# Residue swaps in a two-helix minibinder against a dihydroneopterin aldolase

The target is 7,8-dihydroneopterin aldolase from Flavobacteriales, an enzyme of folate biosynthesis; the chain used here may be one domain of it.

Target sequence: MGKLHLQNIKIFAYHGCMQVEEMIGSFYEVNLIVKADLSKVSNTDNIKDTVNYVELNKIIHEQMAIVSKTIEHVGNRILNEIGKVLSDVKWAEISISKINPPVEGDMEKFTVILERAYKS

Starting binder sequence, 66 residues: GKEEQRELERIVREMKGLRKQSMRILASSPIPSEKDFEELRVRHEEFLRLYREYKRRLKRVRRENQ

In silico complex, binder last:
Amino acid sequence: MGKLHLQNIKIFAYHGCMQVEEMIGSFYEVNLIVKADLSKVSNTDNIKDTVNYVELNKIIHEQMAIVSKTIEHVGNRILNEIGKVLSDVKWAEISISKINPPVEGDMEKFTVILERAYKS
Amino acid sequence: GKEEQRELERIVREMKGLRKQSMRILASSPIPSEKDFEELRVRHEEFLRLYREYKRRLKRVRRENQ
Repeated sequence: MGKLHLQNIKIFAYHGCMQVEEMIGSFYEVNLIVKADLSKVSNTDNIKDTVNYVELNKIIHEQMAIVSKTIEHVGNRILNEIGKVLSDVKWAEISISKINPPVEGDMEKFTVILERAYKS
Repeated sequence: GKEEQRELERIVREMKGLRKQSMRILASSPIPSEKDFEELRVRHEEFLRLYREYKRRLKRVRRENQ
């Protein structure tokens, strides 16, 4: 069992329930870790045996482009789509950070972390 | 007064224009390039500058109306 880590995916989007969030938008940083059996592709060097990180990246961008009131909901949609499209993924953890959220004080980021174990 | 109200309305129009430009970038680039991100960043910074100015002016107007 191996891990794939998509790191520091930069996204601009309009998620949030506050009017200011809907108007201004925010920068987001997305990190994804997935667990899958990588032993076959490690031995065969066959592209068909790999977990497709290009498809993972596409899922993240497509779901982040769908405006939502909470980033928890966006994270849930991403985890659902991964399970539908990439049956070789056994576990995933997504981290979605809203950069400089519109709160009082100086908060650098607010992060939601969700994980999912997939059944065969 | 009327002058200050017109200035508030002008700022709102500018912010809406910036948002439309940012939405066009996002619609045309499903996965934004580095150049697209720089354009988004510049427009976002200008939007925040206008929003802070809007809040300052609105606060002054509310104090003057008391």

Every structure and every binding outcome described here is computed; none has been measured.

The site on the target is a mixed surface. Strand residues K10, F12, S26 and F27 lie beside loop residues Y14 and G25. One helix contributes V20, E22, M23 and I24, and another contributes N57, K58 and H61. Much of this surface is greasy or aromatic, with charge at K10, E22 and K58.

The binder meets it with two helices and the loop between them. On helix 1, R19 lies against the target's Y14 and M23 and hydrogen-bonds to the backbone of E22 and M23, while M23 and L26 of the binder also cover Y14. In the loop, I31 sits on H61. On helix 2, F37 covers K10, I11 and F27; L40 meets F12; R41 meets F27; and H44 touches F12, I24 and F27 and hydrogen-bonds to the backbone of I24. Further along, F47, L48 and Y51 gather around I24, with F47 also reaching M23 and Y51 reaching V20.

Each design below is compared with the parent sequence, meaning the best-ranked sequence at that point.

## R19M

With R19M, this binder is predicted to grip the target far worse, and the parent sequence stands. The arginine sits on helix 1 against Y14 and M23 of the target, with hydrogen bonds to the backbone of E22 and M23. With methionine there, the model does not settle on a reliable placement, so no new contacts can be described. Methionine is greasy and uncharged, so a likely reason is the loss of the arginine's charge and hydrogen bonds beside the acidic E22.

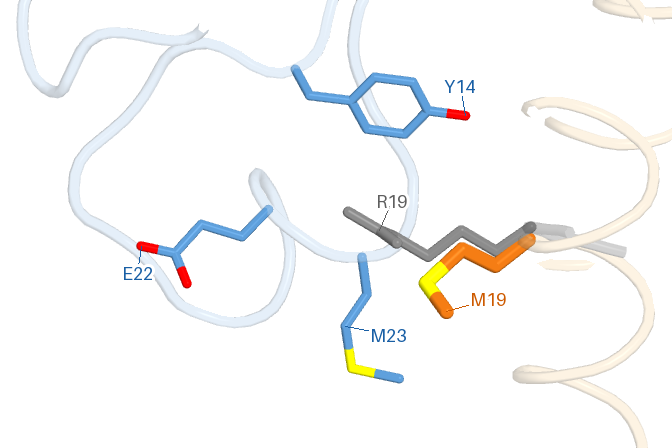
R19M on helix 1, with target residues Y14, E22 and M23; the old side chain is gray, the new one orange and the target's residues blue. Dashes in these pictures mark polar contacts in a single prediction; only those that persist from model to model count as bonds in the text.

## R41E

If R41E is made, binding to the target is likely to be comparable, and arginine stays in the parent sequence. Residue 41 is on helix 2, where its side chain rests against the target's F27. Glutamate reverses the charge yet still rests against F27. Since F27 carries no charge, the sign of the charge next to it probably matters little.

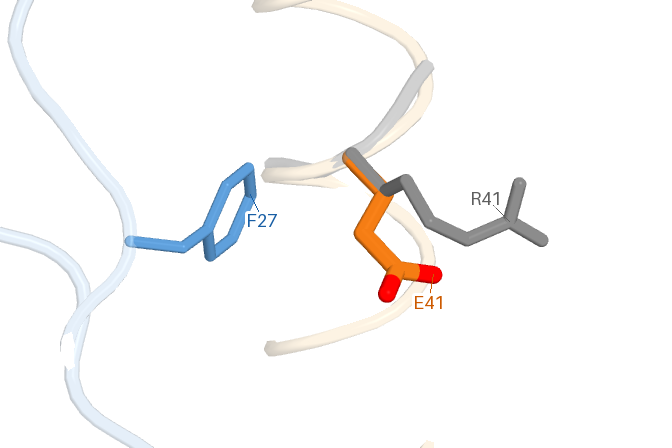
R41E on helix 2, with target residue F27.

## Y51T

Model output for Y51T: impaired binding to the target. The tyrosine is kept. It lies towards the far end of the contacting stretch of helix 2 and covers V20 and I24 of the target. Threonine is much smaller; it loses V20 and keeps only a marginal touch on I24. The shortfall in size is the probable cause.

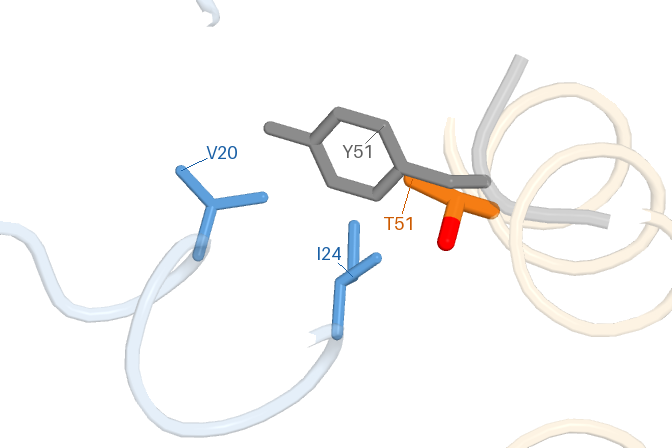
Y51T on helix 2, with target residues V20 and I24.

## E14R

With E14R, this binder is predicted to grip the target about the same, so the swap is not carried forward. Residue 14 is on helix 1 but has no lasting contact with the target, either as glutamate or as arginine. A change from negative to positive charge here seems to fall outside the interface, which fits the flat result.

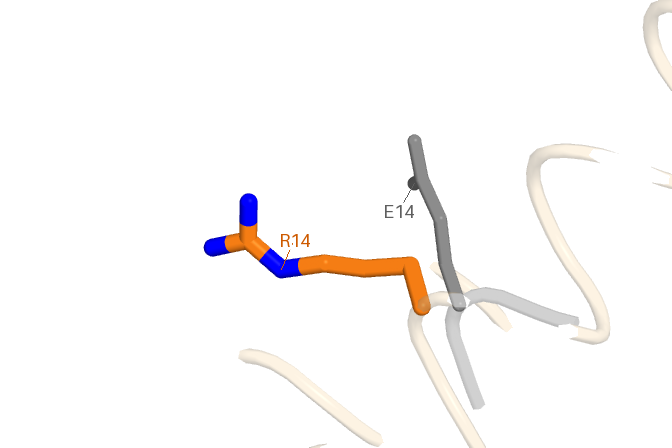
E14R on helix 1, where no target residue is close enough to be drawn.

## K20A and M23L

If K20A and M23L are made together, binding to the target is likely to be comparable, and neither swap is kept. Both positions are on helix 1. K20 makes no steady contact with the target, and neither does the alanine that replaces it. The binder's M23 covers the target's Y14, and leucine does the same. Methionine and leucine are both greasy and similar in bulk, so the contact with Y14 is plausibly preserved in kind.

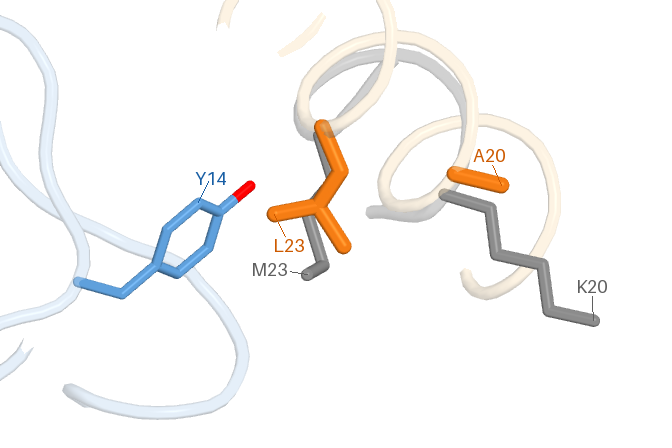
K20A and M23L on helix 1, with target residue Y14.

## F47L

Model output for F47L: greatly improved binding to the target. The swap is carried forward, so the parent sequence now has L47. The phenylalanine on helix 2 lay against the target's M23 and I24; leucine, smaller and not aromatic, keeps only I24.

The neighbors adjust as well. M15 of the binder now reaches the target's M23, and H44 hydrogen-bonds to the backbone of G25 instead of I24. L26 no longer touches Y14, and Y51 no longer touches I24. One reading is that a less bulky residue 47 lets the helices settle differently on this surface, though the contact changes alone do not account for so large a gain.

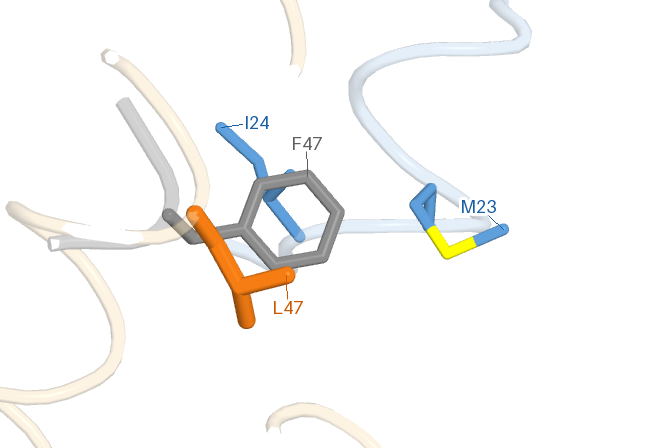
F47L on helix 2, with target residues M23 and I24.

## L26M and I31A

With L26M and I31A, this binder is predicted to grip the target worse, and the parent sequence is unchanged. L26, on helix 1, lies against the target's F12 in this parent; methionine covers both F12 and Y14. I31, in the loop, sits on H61, and alanine is too short to keep any steady contact there. The lost loop contact is the more obvious suspect, but the two swaps came together and their effects cannot be separated.

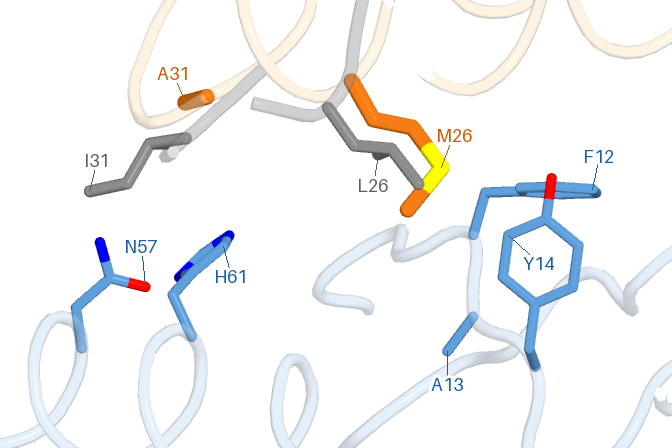
L26M on helix 1 and I31A in the loop, with target residues F12, A13, Y14, N57 and H61.

## R41E, with L47 in place

If R41E is made in the new parent sequence, binding to the target is likely to be comparable, and the arginine again stays. As before, the side chain on helix 2 lies against F27 of the target whether it is arginine or glutamate. The repeat agrees with the earlier result: this spot appears tolerant of either charge.

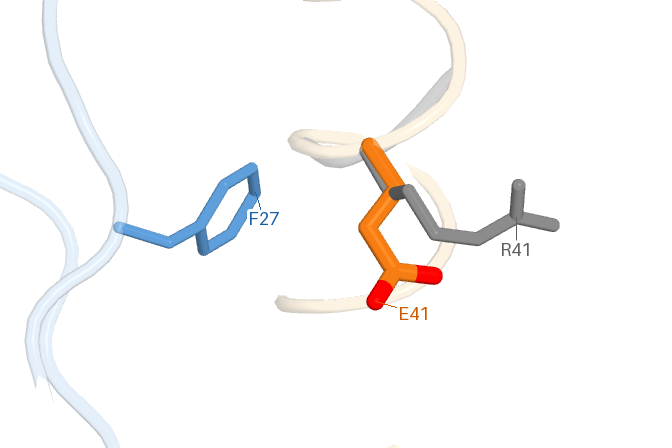
R41E on helix 2 in the parent carrying L47, with target residue F27.

## R19F and I31L

Model output for R19F and I31L: severely impaired binding to the target. Neither swap is kept. On helix 1, phenylalanine still covers the target's Y14 and M23, but the arginine's hydrogen bonds to the backbone of E22 and M23 are gone. In the loop, leucine sits on H61 just as isoleucine did.

Some contacts even appear: M15 and Y51 of the binder reach I24, and the binder's E34 forms a salt bridge with K10. They do not rescue the design. The paired swaps cannot be untangled, but the loss of arginine's charge and hydrogen bonding is a reasonable suspect, since greasy contact at residue 19 survives.

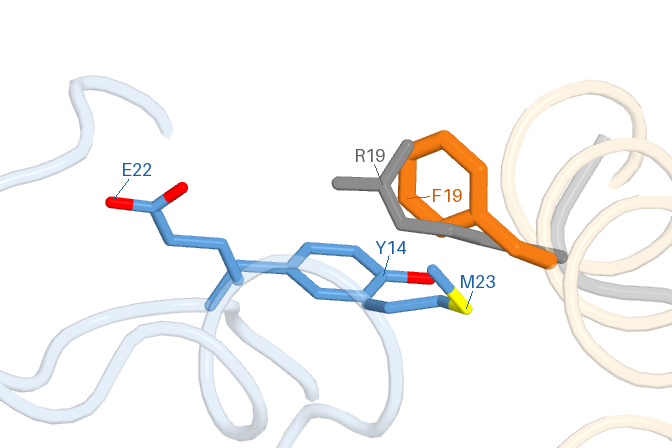
R19F on helix 1, from the design that also carries I31L, with target residues Y14, E22 and M23.

## L47A and L48V

With L47A and L48V, this binder is predicted to grip the target better, and both swaps enter the parent sequence. These neighbors on helix 2 both lie against I24 of the target. Alanine at 47 keeps that contact despite its small size, while valine at 48 only grazes I24. On helix 1, K16 now reaches the target's M23, and R19 loses its hydrogen bond to the backbone of M23.

Both side chains shrink, so the gain may again reflect less bulk near I24. Which of the two swaps matters more is not known.

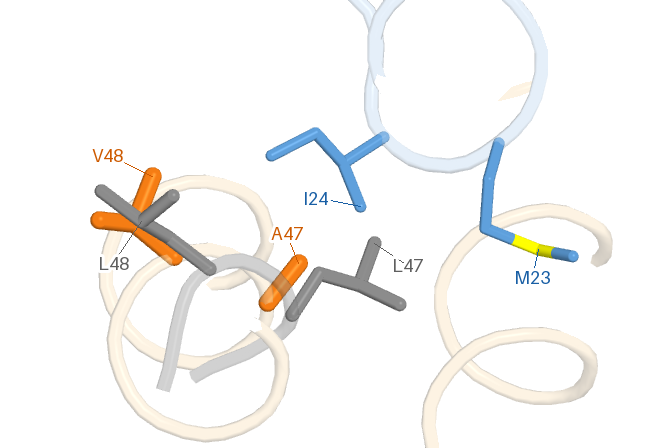
L47A and L48V on helix 2, with target residues M23 and I24.

## L26F

If L26F is made, binding to the target is likely to be far poorer, and leucine is retained. In this parent sequence L26 covers the target's Y14 from helix 1. Phenylalanine loses Y14 and makes only slight contact with F12, and K16 loses its hold on the target's M23. The larger, rigid aromatic ring probably fits poorly in the space that leucine fills.

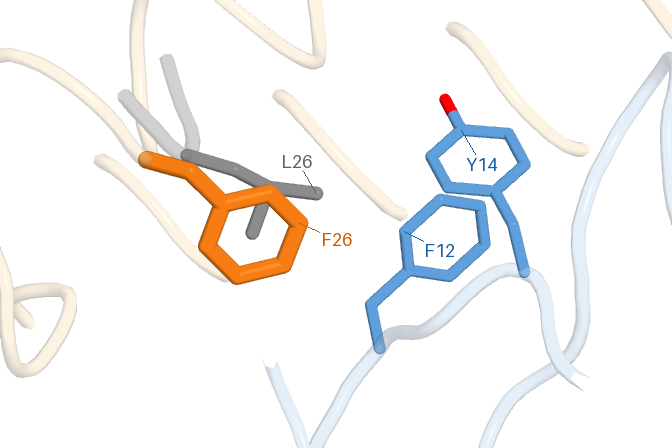
L26F on helix 1, with target residues F12 and Y14.

## M23L

Model output for M23L: unaltered binding to the target. The parent sequence keeps methionine. On helix 1, leucine covers the target's Y14 just as methionine does. Tested alone this time, the swap behaves as it did alongside K20A, which suggests that Y14 accepts either greasy side chain.

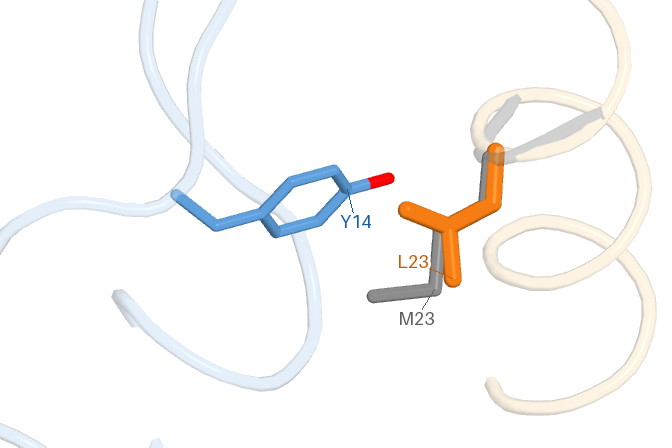
M23L on helix 1, with target residue Y14.

## Y51Q

With Y51Q, this binder is predicted to grip the target about the same, and the tyrosine stays. In this parent, Y51 on helix 2 lies against V20 of the target, and glutamine keeps that contact. Glutamine is not aromatic but is longer than threonine, the residue that lost V20 in the earlier design. Reach towards V20 therefore seems to matter more here than an aromatic ring.

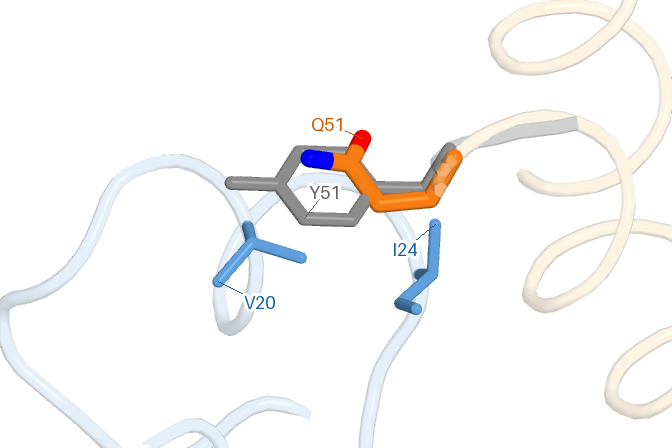
Y51Q on helix 2, with target residues V20 and I24.

## F37L

If F37L is made, binding to the target is likely to be better, and leucine joins the parent sequence. Residue 37 is near the start of helix 2. The phenylalanine covers K10, I11 and F27 of the target, whereas leucine keeps only K10. The smaller side chain touches less of the target and still ranks higher, so the contacts do not explain this gain.

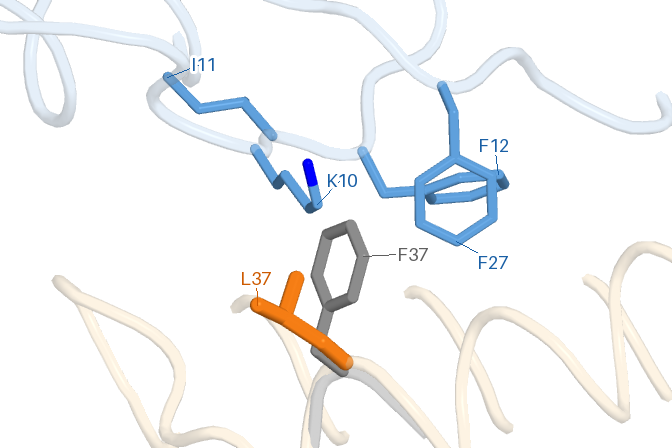
F37L on helix 2, with target residues K10, I11, F12 and F27.

## R19H and L40N

Model output for R19H and L40N: severely impaired binding to the target. Neither swap is carried forward. In this parent, R19 lies against the target's Y14 and M23, without the steady backbone hydrogen bonds seen at the start. Histidine keeps Y14 and loses M23. On helix 2, asparagine still meets F12 where L40 did.

Other contacts fall away: K16 from M23, L26 from Y14 and L37 from K10, with only S22 newly touching Y14. Histidine is shorter than arginine, and asparagine puts a polar group against an aromatic residue; either could contribute, and the pair cannot be separated.

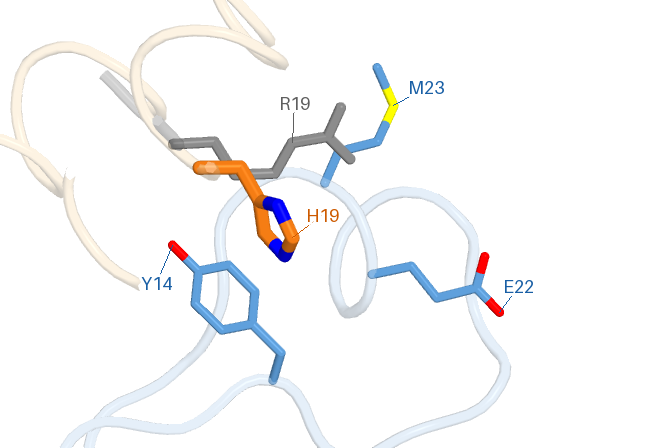
R19H on helix 1, from the design that also carries L40N, with target residues Y14, E22 and M23.

## R19N

With R19N, this binder is predicted to grip the target worse, and arginine remains. Asparagine, on helix 1, lies against the target's Y14 and hydrogen-bonds to it, but no longer reaches M23. K16 also loses M23, and L26 loses Y14. Asparagine is polar but short and uncharged, so one new hydrogen bond probably cannot replace arginine's reach and charge.

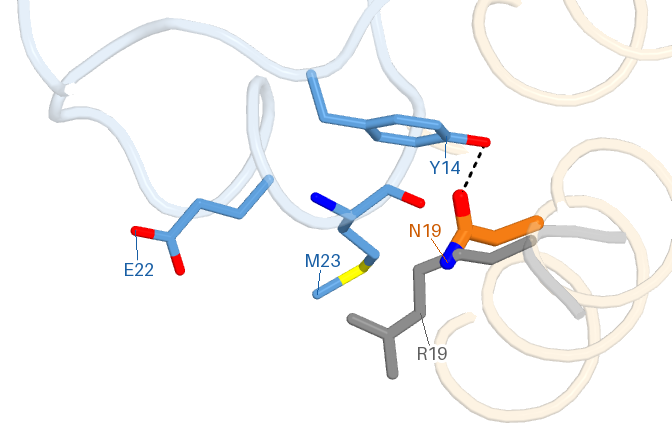
R19N on helix 1, with target residues Y14, E22 and M23.

## The final sequence

The best-ranked design carries F37L, F47A (reached by way of leucine) and L48V, and is predicted to bind far better than the starting sequence.

Final binder sequence: GKEEQRELERIVREMKGLRKQSMRILASSPIPSEKDLEELRVRHEEAVRLYREYKRRLKRVRRENQ

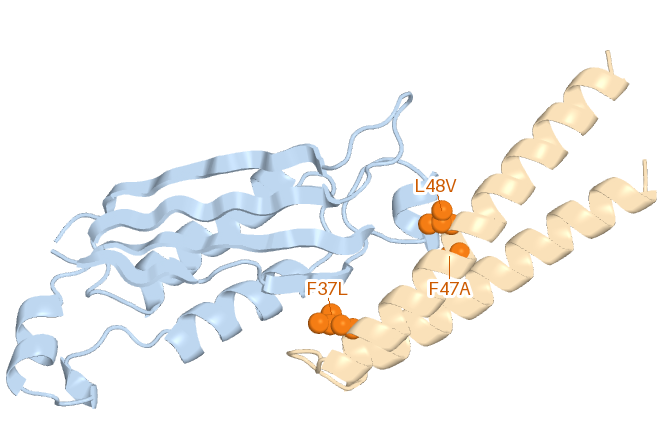
The whole final complex, with the target in pale blue, the binder in pale orange and the side chains that differ from the start as orange spheres.

## What this target wants from a binder

The predictions favor a long, positively charged arginine at binder position 19, set against the target's Y14 and M23 near E22. Methionine and asparagine each rank lower there on their own, as do phenylalanine and histidine in paired designs. Greasy, polar and ring-bearing replacements all fall short, so contact with Y14 alone does not appear to be enough.

Around Y14 and F12, the predictions favor leucine at position 26 and advise against phenylalanine; methionine there is unresolved, having been tried only with I31A. Position 23 accepts methionine or leucine. Leucine at 40, facing F12, is the safer choice, though the case against asparagine rests on a paired design.

On helix 2, smaller side chains do well. Leucine outranks phenylalanine at 37, near K10, and at 47, near I24. Alanine at 47 with valine at 48 ranks higher still as a pair. Bulky aromatics at 37 and 47 are best avoided, even though they touch more of the target. Position 51 needs enough length to cover V20: tyrosine and glutamine serve equally, and threonine falls short.

In the loop, isoleucine at 31 covers H61 and is worth keeping, but its replacements were never tested alone. Position 41, against F27, tolerates either charge, and position 14 lies outside the contacts, so changes at either offer little predicted benefit.